# Lab notebook: a 68-residue minibinder against tubulin-specific chaperone A

The target is tubulin-specific chaperone A from Panicum hallii, possibly one domain of the full protein. Chaperones of this family help tubulin fold by handling beta-tubulin.

Target sequence: MCQSVNKKKAALDAKVDTSAPAQRLHLLEKELEDLEAKVRATKQRIQEEKALIAGSKQEAAVLTAELKADLAELSSLSKQVVPGADEEDEAVIAEVDRIRLDAIAALNDFLQKTCPR

The site spans two helical stretches of the target, roughly Glu59 to Gln80 and Glu88 to Thr114, joined by a loop at Val81 to Gly84. Its surface mixes greasy residues (Leu67, Leu74, Leu77, Val96, Ile99, Phe110) with many acids (Glu66, Asp70, Glu73, Glu90, Glu95, Asp97).

Starting binder: MKKKKPSKRAREAFFLYAKLQNRIIKRVMRLHDEFADEAERIYDEQRSEYEEVAERYGLEEDFEAAFS

Structure prediction before any mutation:
Amino acid sequence: MCQSVNKKKAALDAKVDTSAPAQRLHLLEKELEDLEAKVRATKQRIQEEKALIAGSKQEAAVLTAELKADLAELSSLSKQVVPGADEEDEAVIAEVDRIRLDAIAALNDFLQKTCPR
Amino acid sequence: MKKKKPSKRAREAFFLYAKLQNRIIKRVMRLHDEFADEAERIYDEQRSEYEEVAERYGLEEDFEAAFS
Repeated sequence: MCQSVNKKKAALDAKVDTSAPAQRLHLLEKELEDLEAKVRATKQRIQEEKALIAGSKQEAAVLTAELKADLAELSSLSKQVVPGADEEDEAVIAEVDRIRLDAIAALNDFLQKTCPR
Repeated sequence: MKKKKPSKRAREAFFLYAKLQNRIIKRVMRLHDEFADEAERIYDEQRSEYEEVAERYGLEEDFEAAFS
């Protein structure tokens, strides 16, 4: 009795061959695992890029602060030059002082364009 | 006759201004690659103005030293 049931079950299993659908299901499940791994990897790369962007913004803020200190030095530079009486000397000093004032304006405008608030 | 070259005082003032300006603009050029063209344009304009003053007053050696 038990042997006959086992033989009929084996014959039925041989007639209902699910090896091809089962293999396709396995491949689809593997494909899903691969896609999920790609999603995780992509999310990690997004976070890494966000960290690089934040670090670049922090670095730019430090350089901007240093540049503002340099602009303060440039603004006070004329105090280091004592006035004199020679007209040609004063003409040279006036020319470079004019260039200094123009530079201050251009650099302030550059800072506004590159570091908007 | 009018002197061709400024005194040591004027040459030193020119050099002080030019050297500081060159240092500052080089720092500006390091801010970001994406702004490098704007910073280079500002540098070229500033350098050209100091070069014109140097030619006008015979300060070419001081100019070259400041922008070396």

In the starting pose, binder helix 1 runs along both stretches, while helix 2 leans on the second. Structures and binding outcomes here are all computed predictions; nothing has been measured. Each variant is compared with the incumbent, the best design so far, which at first is the starting binder.

## 1. Arg23Gln/Val53Ile

The Arg23Gln/Val53Ile variant of the binder is predicted to lose affinity. In the incumbent, Arg23 on helix 1 forms salt bridges with target Asp70 and Glu73; Gln23 holds no steady contact. Ile53 on helix 2 stays against Glu95, as Val53 does. A likely reason is that neutral glutamine cannot replace arginine's charge pairing, though the swaps are not tested apart. The incumbent stays.

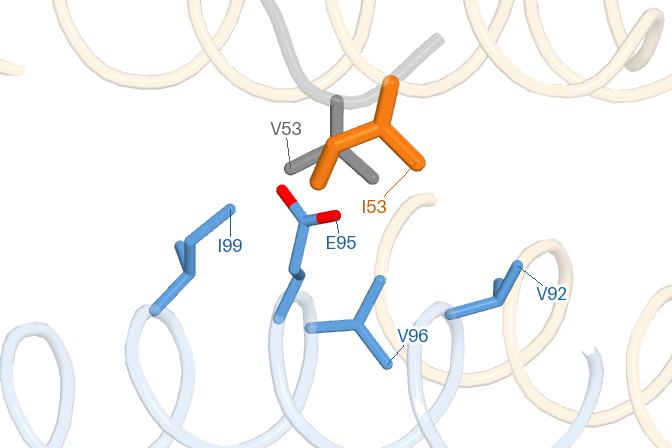
Close-up of Val53Ile, old side chain gray and new one orange, with target residues Val92, Glu95, Val96 and Ile99 in blue. Here and below, any dashes link polar atoms that lie close in one sampled model; the discussion ignores those that don't recur across predictions.

## 2. Tyr17Leu/Val28Leu

The Tyr17Leu/Val28Leu variant is expected to show weaker binding than the incumbent. Both positions are on helix 1. Tyr17 touches target Leu77, Val96, Asp97 and Arg100 and hydrogen-bonds to Asp97; Leu17 loses Asp97 altogether. Leu28 keeps Leu67 and Phe110 and adds Leu107. Leucine has no polar group to offer Asp97, which may outweigh the added greasy contact. Binder Arg9 also loses its salt bridge with Glu90. Neither swap is kept.

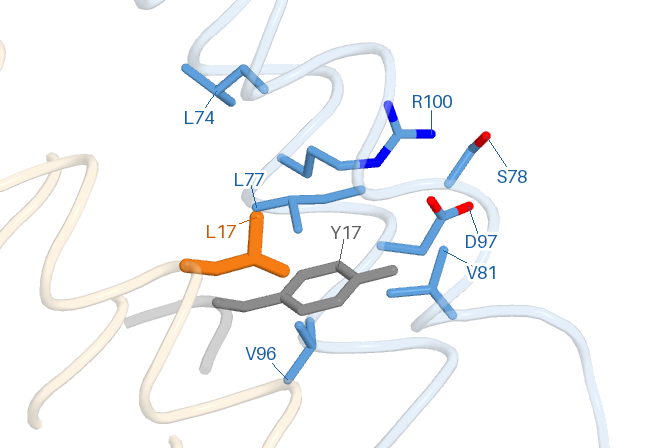
Close-up of Tyr17Leu, with target residues Leu74, Leu77, Ser78, Val81, Val96, Asp97 and Arg100.

## 3. Arg23Lys/Glu38Arg

If the binder is edited by Arg23Lys/Glu38Arg, it is predicted to bind the target far less strongly. Before the swaps, Arg23 pairs with target Asp70 and Glu73, and Glu38 at the start of helix 2 rests on Phe110 and pairs with Lys113. Afterwards the model gives no trustworthy pose, so new contacts can't be read. Arg38 would bring a positive charge towards Lys113, a plausible source of repulsion; Lys23 at least keeps its charge. The incumbent is unchanged.

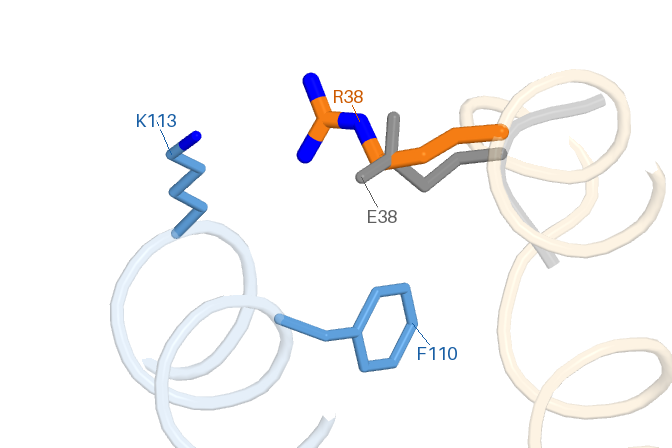
Close-up of Glu38Arg, with target residues Phe110 and Lys113.

## 4. Leu31Met/Tyr50Arg

The Leu31Met/Tyr50Arg variant of the binder is predicted to lose much of its affinity. Leu31, near the end of helix 1, sits on target Leu63 and Phe110; Tyr50, on helix 2, covers Val96 and Ile99. No reliable complex is predicted for the pair. Arginine's charge probably suits the greasy Val96 and Ile99 poorly, while methionine is a milder change, but the result belongs to both swaps. Neither goes forward.

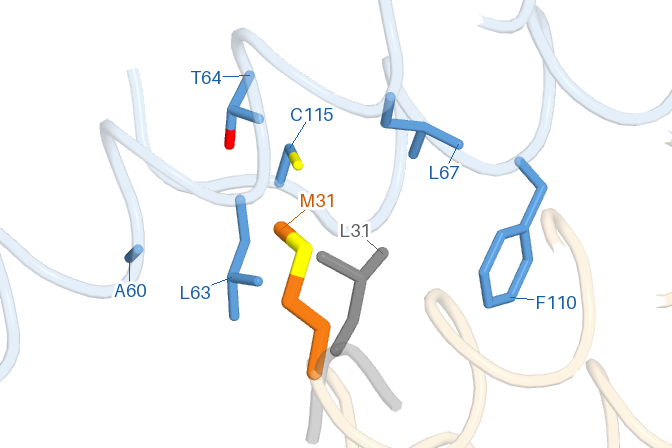
Close-up of Leu31Met, with target residues Ala60, Leu63, Thr64, Leu67, Phe110 and Cys115.

## 5. Tyr17Lys/Ile42Val

The Tyr17Lys/Ile42Val variant is expected to show far weaker binding than the incumbent. Tyr17 again starts with its contacts to target Leu77, Val96, Asp97 and Arg100, plus the Asp97 hydrogen bond. Ile42, on helix 2, lies against Phe110. The model is too unsure of the variant's pose for new contacts to be read. Lysine could in principle pair with Asp97, but it lacks tyrosine's aromatic face and adds positive charge near Arg100, which may be the larger cost. The incumbent stands.

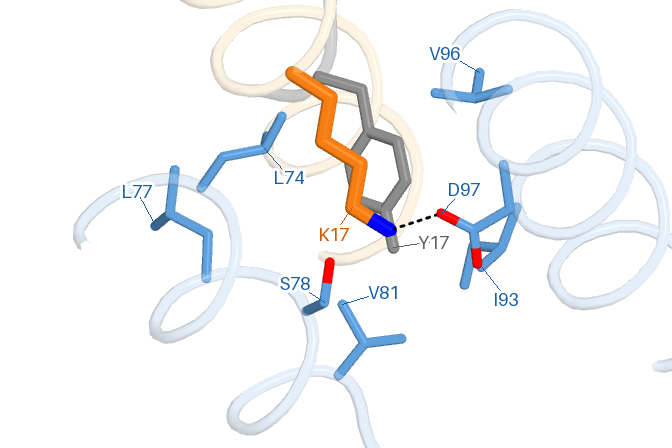
Close-up of Tyr17Lys, with target residues Leu74, Leu77, Ser78, Val81, Ile93, Val96 and Asp97.

## 6. Gln21Tyr/Glu49Ala

If the binder is edited by Gln21Tyr/Glu49Ala, it is predicted to bind the target more strongly. On helix 1, Gln21 only grazes target Leu74, Ala103 and Leu107, whereas Tyr21 settles on Ala103. On helix 2, Glu49 touches Ile99 but lies close to Asp102, another negative charge; Ala49 keeps Ile99 without that clash of charge. Binder Tyr57 also gains packing and a hydrogen bond with Glu95. Relief of repulsion and a larger aromatic contact both fit, in unknown shares. Tyr21 and Ala49 are carried forward.

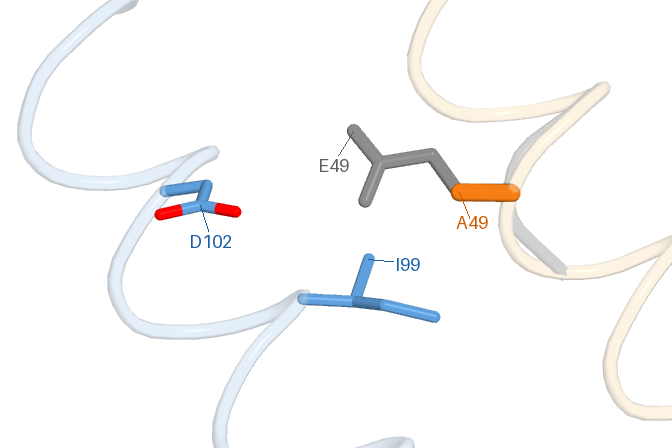
Close-up of Glu49Ala, with target residues Ile99 and Asp102.

## 7. Tyr17Leu/Phe35Lys

The Tyr17Leu/Phe35Lys variant of the binder is predicted to lose much of its affinity. Leu17 keeps target Leu77, Val96 and Arg100 but gives up Val81 and Asp97, including the hydrogen bond. Phe35, in the loop between the helices, touches Phe110 and Thr114; Lys35 keeps only Phe110. A charged chain is likely a poor substitute for an aromatic ring there. Salt bridges from binder Arg9 to Glu90 and Glu38 to Lys113 vanish too. The incumbent from variant 6 remains.

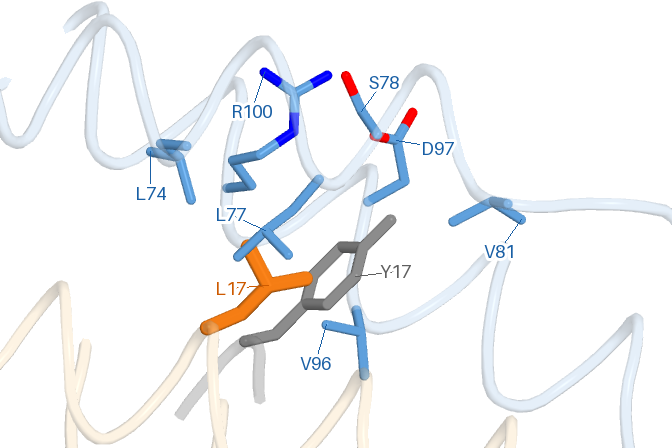
Close-up of Tyr17Leu, with target residues Leu74, Leu77, Ser78, Val81, Val96, Asp97 and Arg100.

## 8. Ala13Tyr/Arg27Leu

The Ala13Tyr/Arg27Leu variant is expected to show weaker binding than the incumbent. Both swaps are on helix 1. Ala13 touches target Val81 and Ile93; Tyr13 trades Val81 for Val96 and Asp97 and hydrogen-bonds to Asp97. Binder Tyr17, however, loses its own contacts with Asp97, so much of this gain looks like substitution. Arg27 gives up salt bridges with Glu66 and Asp70, and Leu27 rests on Leu63 and Glu66. Which swap costs more is unclear. Neither is kept.

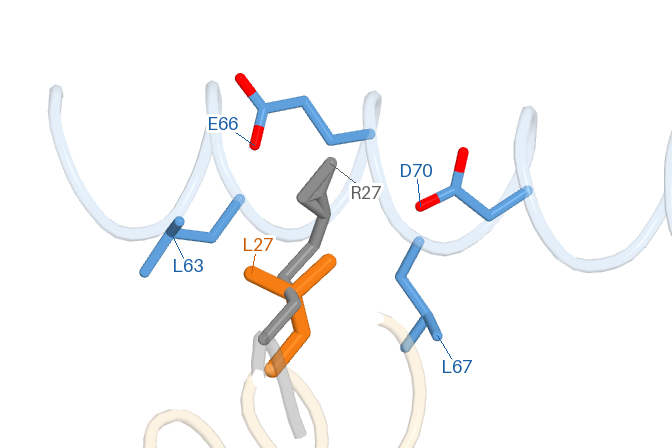
Close-up of Arg27Leu, with target residues Leu63, Glu66, Leu67 and Asp70.

## 9. Pro6Leu/Ile24Glu

If the binder is edited by Pro6Leu/Ile24Glu, it is predicted to bind the target far less strongly. Pro6, in the loop before helix 1, touches target Val92. Ile24, in helix 1, sits among Asp70, Leu74 and Leu107. The model finds no dependable pose for the variant. Glu24 would put a negative charge beside Asp70 and greasy leucines, an unfavorable setting on general grounds. The incumbent stays.

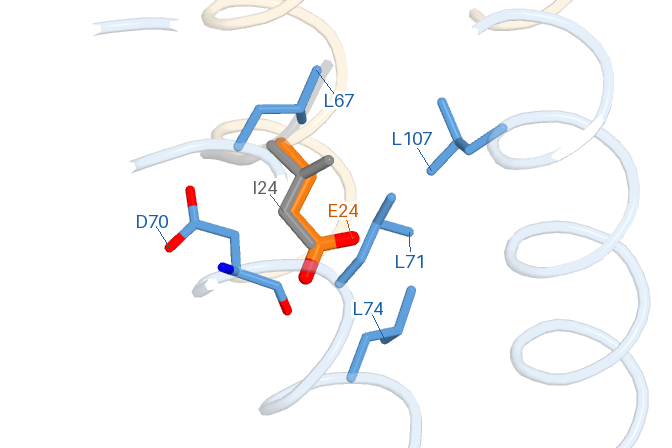
Close-up of Ile24Glu, with the variant laid onto the earlier design's pose and target residues Leu67, Asp70, Leu71, Leu74 and Leu107.

## 10. Glu38Asp/Leu59Met

The Glu38Asp/Leu59Met variant of the binder is predicted to keep its affinity, roughly. Glu38 rests on target Phe110 and pairs with Lys113, but also lies near the like-charged Asp109. The shorter Asp38 makes no lasting contact. Met59, on helix 3, gains a firmer touch on Val92 than Leu59 has, while binder Tyr57 loses Ala91. Losing both a favorable and an unfavorable charge contact at position 38 may partly cancel out. With no clear gain, the incumbent is retained.

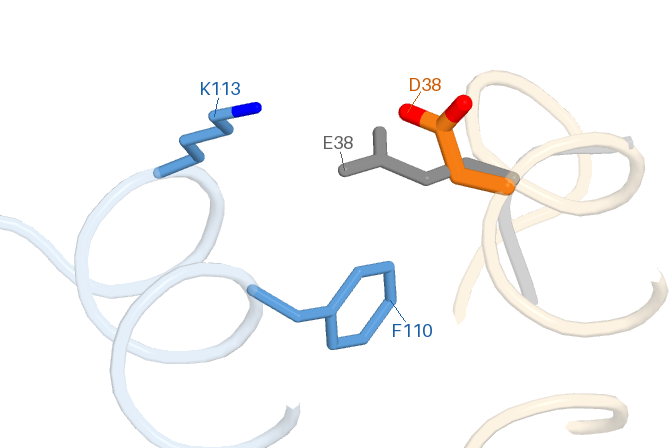
Close-up of Glu38Asp, with target residues Phe110 and Lys113.

## 11. Lys4Leu/Arg9Ile

The Lys4Leu/Arg9Ile variant is expected to show far weaker binding than the incumbent. Lys4, in the leading loop, makes only slight contact with target Glu88. Arg9, at the start of helix 1, does more: its side chain hydrogen-bonds to the backbone of Val82 and forms a salt bridge with Glu90. The variant yields no pose worth trusting. Isoleucine can make neither polar contact, which is a likely part of the loss. Both swaps are dropped.

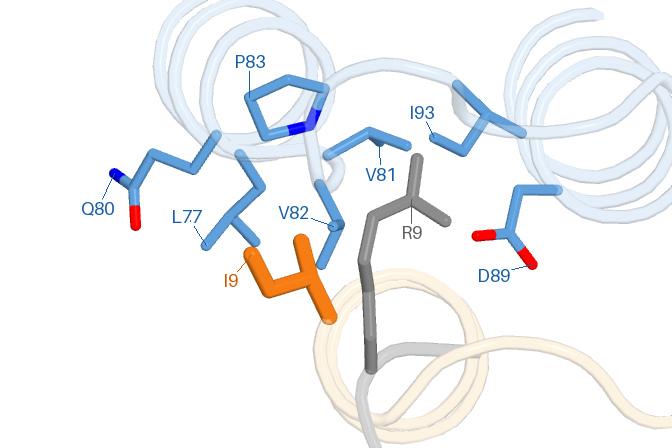
Close-up of Arg9Ile, with target residues Leu77, Gln80, Val81, Val82, Pro83, Asp89 and Ile93.

## 12. Leu16Val/Gln46Phe

If the binder is edited by Leu16Val/Gln46Phe, it is predicted to bind the target about as strongly. Val16, on helix 1, holds target Leu77 just as Leu16 does. On helix 2, Gln46 touches Ala103, and the larger Phe46 spreads to Asp102 and Ala106 as well. Binder Tyr17 gains a hydrogen bond to the backbone of Ser78, while Ala13 loses Val81. The contacts don't explain why the broader coverage brings no predicted gain. The incumbent is unchanged.

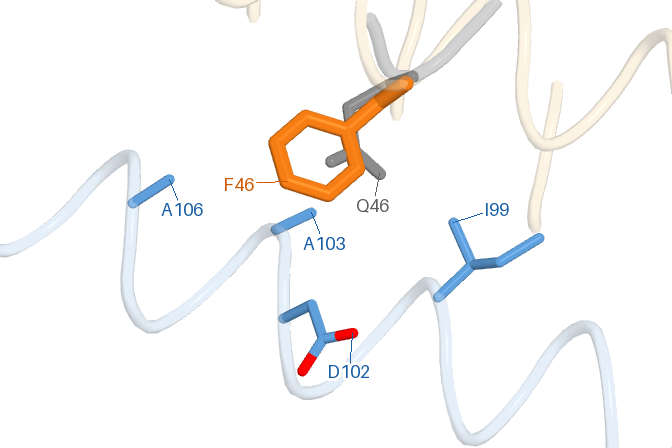
Close-up of Gln46Phe, with target residues Ile99, Asp102, Ala103 and Ala106.

## 13. Arg27Leu/His32Phe

The Arg27Leu/His32Phe variant of the binder is predicted to gain a great deal of affinity. Leu27 keeps target Glu66 and Leu67 but gives up Arg27's salt bridges with Glu66 and Asp70. In the loop after helix 1, His32 touches only Thr114, while Phe32 also covers Phe110 and Leu111. Binder Leu20, Ile24 and Leu31 each pick up a contact, on Asp70, Leu71 and Leu67 respectively. More greasy surface against Phe110 and Leu111 is a reasonable explanation, though the swaps are not separated. Leu27 and Phe32 join Tyr21 and Ala49 in the incumbent.

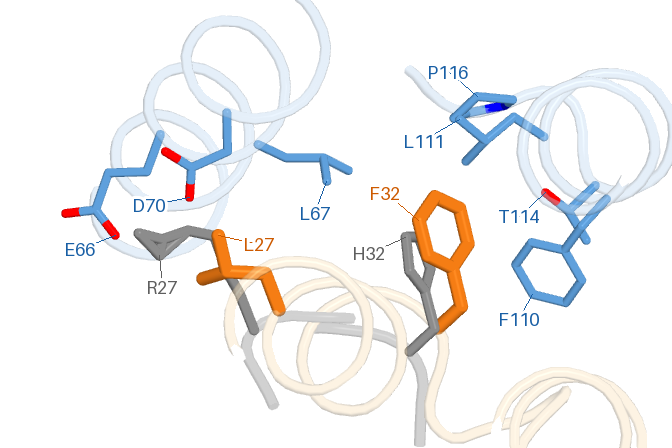
Close-up of Arg27Leu and His32Phe, with target residues Glu66, Leu67, Asp70, Phe110, Leu111, Thr114 and Pro116.

## 14. Phe32Val/Phe35Tyr

The Phe32Val/Phe35Tyr variant is expected to show far weaker binding than the incumbent. Val32 loses target Phe110 and Leu111 and only brushes Thr114. Tyr35 keeps Phe110 and Thr114, adds Lys113 and hydrogen-bonds to its backbone. Valine is probably too small to cover what Phe32 covers, and the new contacts at position 35 don't make up the difference. Phe32 and Phe35 stay.

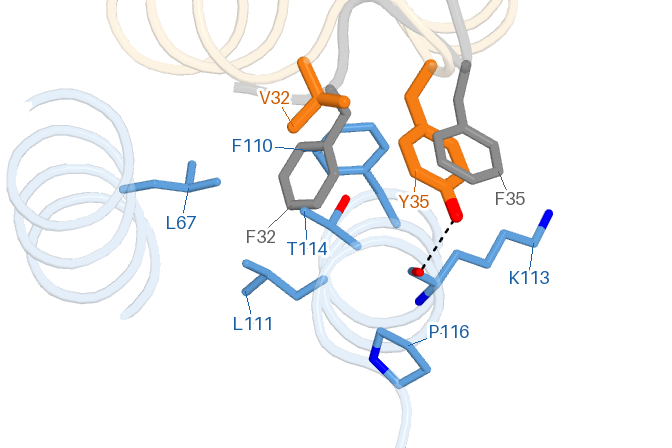
Close-up of Phe32Val and Phe35Tyr, with target residues Leu67, Phe110, Leu111, Lys113, Thr114 and Pro116.

## 15. Phe32Met/Arg56Asn

If the binder is edited by Phe32Met/Arg56Asn, it is predicted to bind the target far less strongly. Met32 keeps target Phe110 and Thr114 but loses Leu111. On helix 2, Arg56 forms a salt bridge with Glu95, and the uncharged Asn56 holds nothing steadily. Both the lost charge pair and the lost aromatic ring could contribute. The incumbent stands.

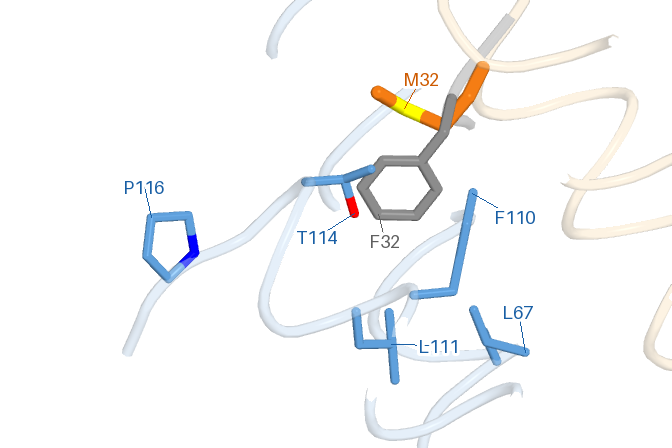
Close-up of Phe32Met, with target residues Leu67, Phe110, Leu111, Thr114 and Pro116.

## 16. Leu27Met/Leu31Gln

The Leu27Met/Leu31Gln variant of the binder is predicted to lose much of its affinity. Met27 holds target Leu67 but not Glu66. Leu31 touches Ala60, Leu63 and Leu67, and Gln31 keeps only Leu63. Binder Arg30 also loses its salt bridge with Glu59. A polar side chain is likely a poor match for this greasy patch. Neither swap is adopted.

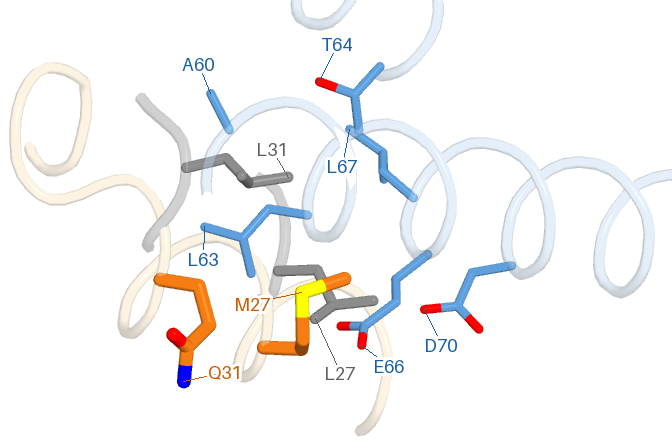
Close-up of Leu27Met and Leu31Gln, with target residues Ala60, Leu63, Thr64, Glu66, Leu67 and Asp70.

## 17. Leu20Tyr/Leu27His

The Leu20Tyr/Leu27His variant is expected to show weaker binding than the incumbent. Leu20, in helix 1, touches target Asp70, Glu73, Leu74 and Leu77; Tyr20 keeps only Leu77. His27 stays on Glu66 and gains a hydrogen bond to Asp70, but loses Leu67. Binder Arg23 loses its salt bridge with Asp70. The bulkier tyrosine seems to fit less well among these residues, and one new hydrogen bond doesn't compensate. The incumbent remains.

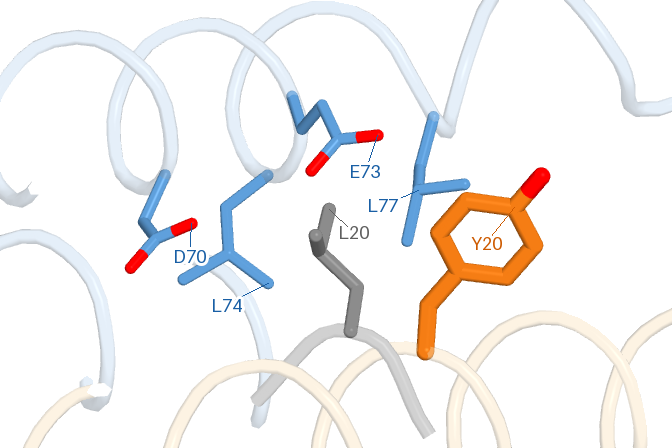
Close-up of Leu20Tyr, with target residues Asp70, Glu73, Leu74 and Leu77.

## 18. Leu31Ile/Phe32Leu

If the binder is edited by Leu31Ile/Phe32Leu, it is predicted to bind the target far less strongly. Ile31 keeps target Leu63 and Leu67 but loses Ala60. Leu32 keeps Thr114 but loses Phe110 and Leu111. Both replacements are still greasy, so greasiness alone seems insufficient; the missing aromatic ring at position 32 is a likely factor. The incumbent is not replaced.

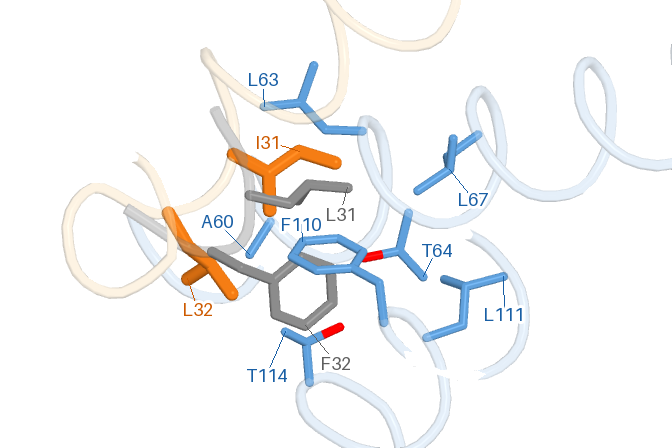
Close-up of Leu31Ile and Phe32Leu, with target residues Ala60, Leu63, Thr64, Leu67, Phe110, Leu111 and Thr114.

## The best design and what this target wants

The overall best is the variant from entry 13, which carries Gln21Tyr, Glu49Ala, Arg27Leu and His32Phe. It is predicted to bind far more strongly than the starting binder.

Final binder: MKKKKPSKRAREAFFLYAKLYNRIIKLVMRLFDEFADEAERIYDEQRSAYEEVAERYGLEEDFEAAFS

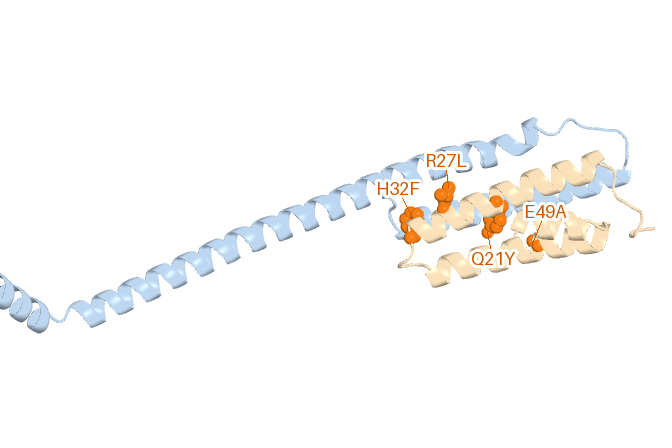
The whole final complex, target pale blue and binder pale orange, with the side chains that differ from the start as orange spheres.

The predictions favor a binder that matches greasy with greasy and keeps its charges opposite the target's. Every swap was tried alongside another, so these lessons are tentative for single positions.

At the Phe110, Leu111 and Thr114 end, they favor phenylalanine at position 32: valine, methionine and leucine all come with large predicted losses. Phe35 supports the same area. Leucine at 31 suits Ala60, Leu63 and Leu67, since methionine, glutamine and isoleucine are all predicted to fare far worse in their pairs. Leucine at 27 appears in the best design, although it also appears, with Ala13Tyr, in a variant predicted to lose affinity.

In the middle of helix 1, Leu20 and Ile24 fit between the leucines and Asp70. Tyr17 offers both an aromatic face and a hydrogen bond to Asp97, and neither leucine nor lysine is predicted to replace it well. On helix 2, Tyr50 covers Val96 and Ile99.

Around the rim, arginines at 9, 23 and 56 answer the target's acids. Positions 16, 38 and 46 look more tolerant of some changes, though Glu38Arg belongs to a pair with a large predicted loss.

What to avoid, as far as the predictions show, is negative charge near Asp70 or Asp102, positive charge near Lys113, and polar or undersized side chains where the target is greasy.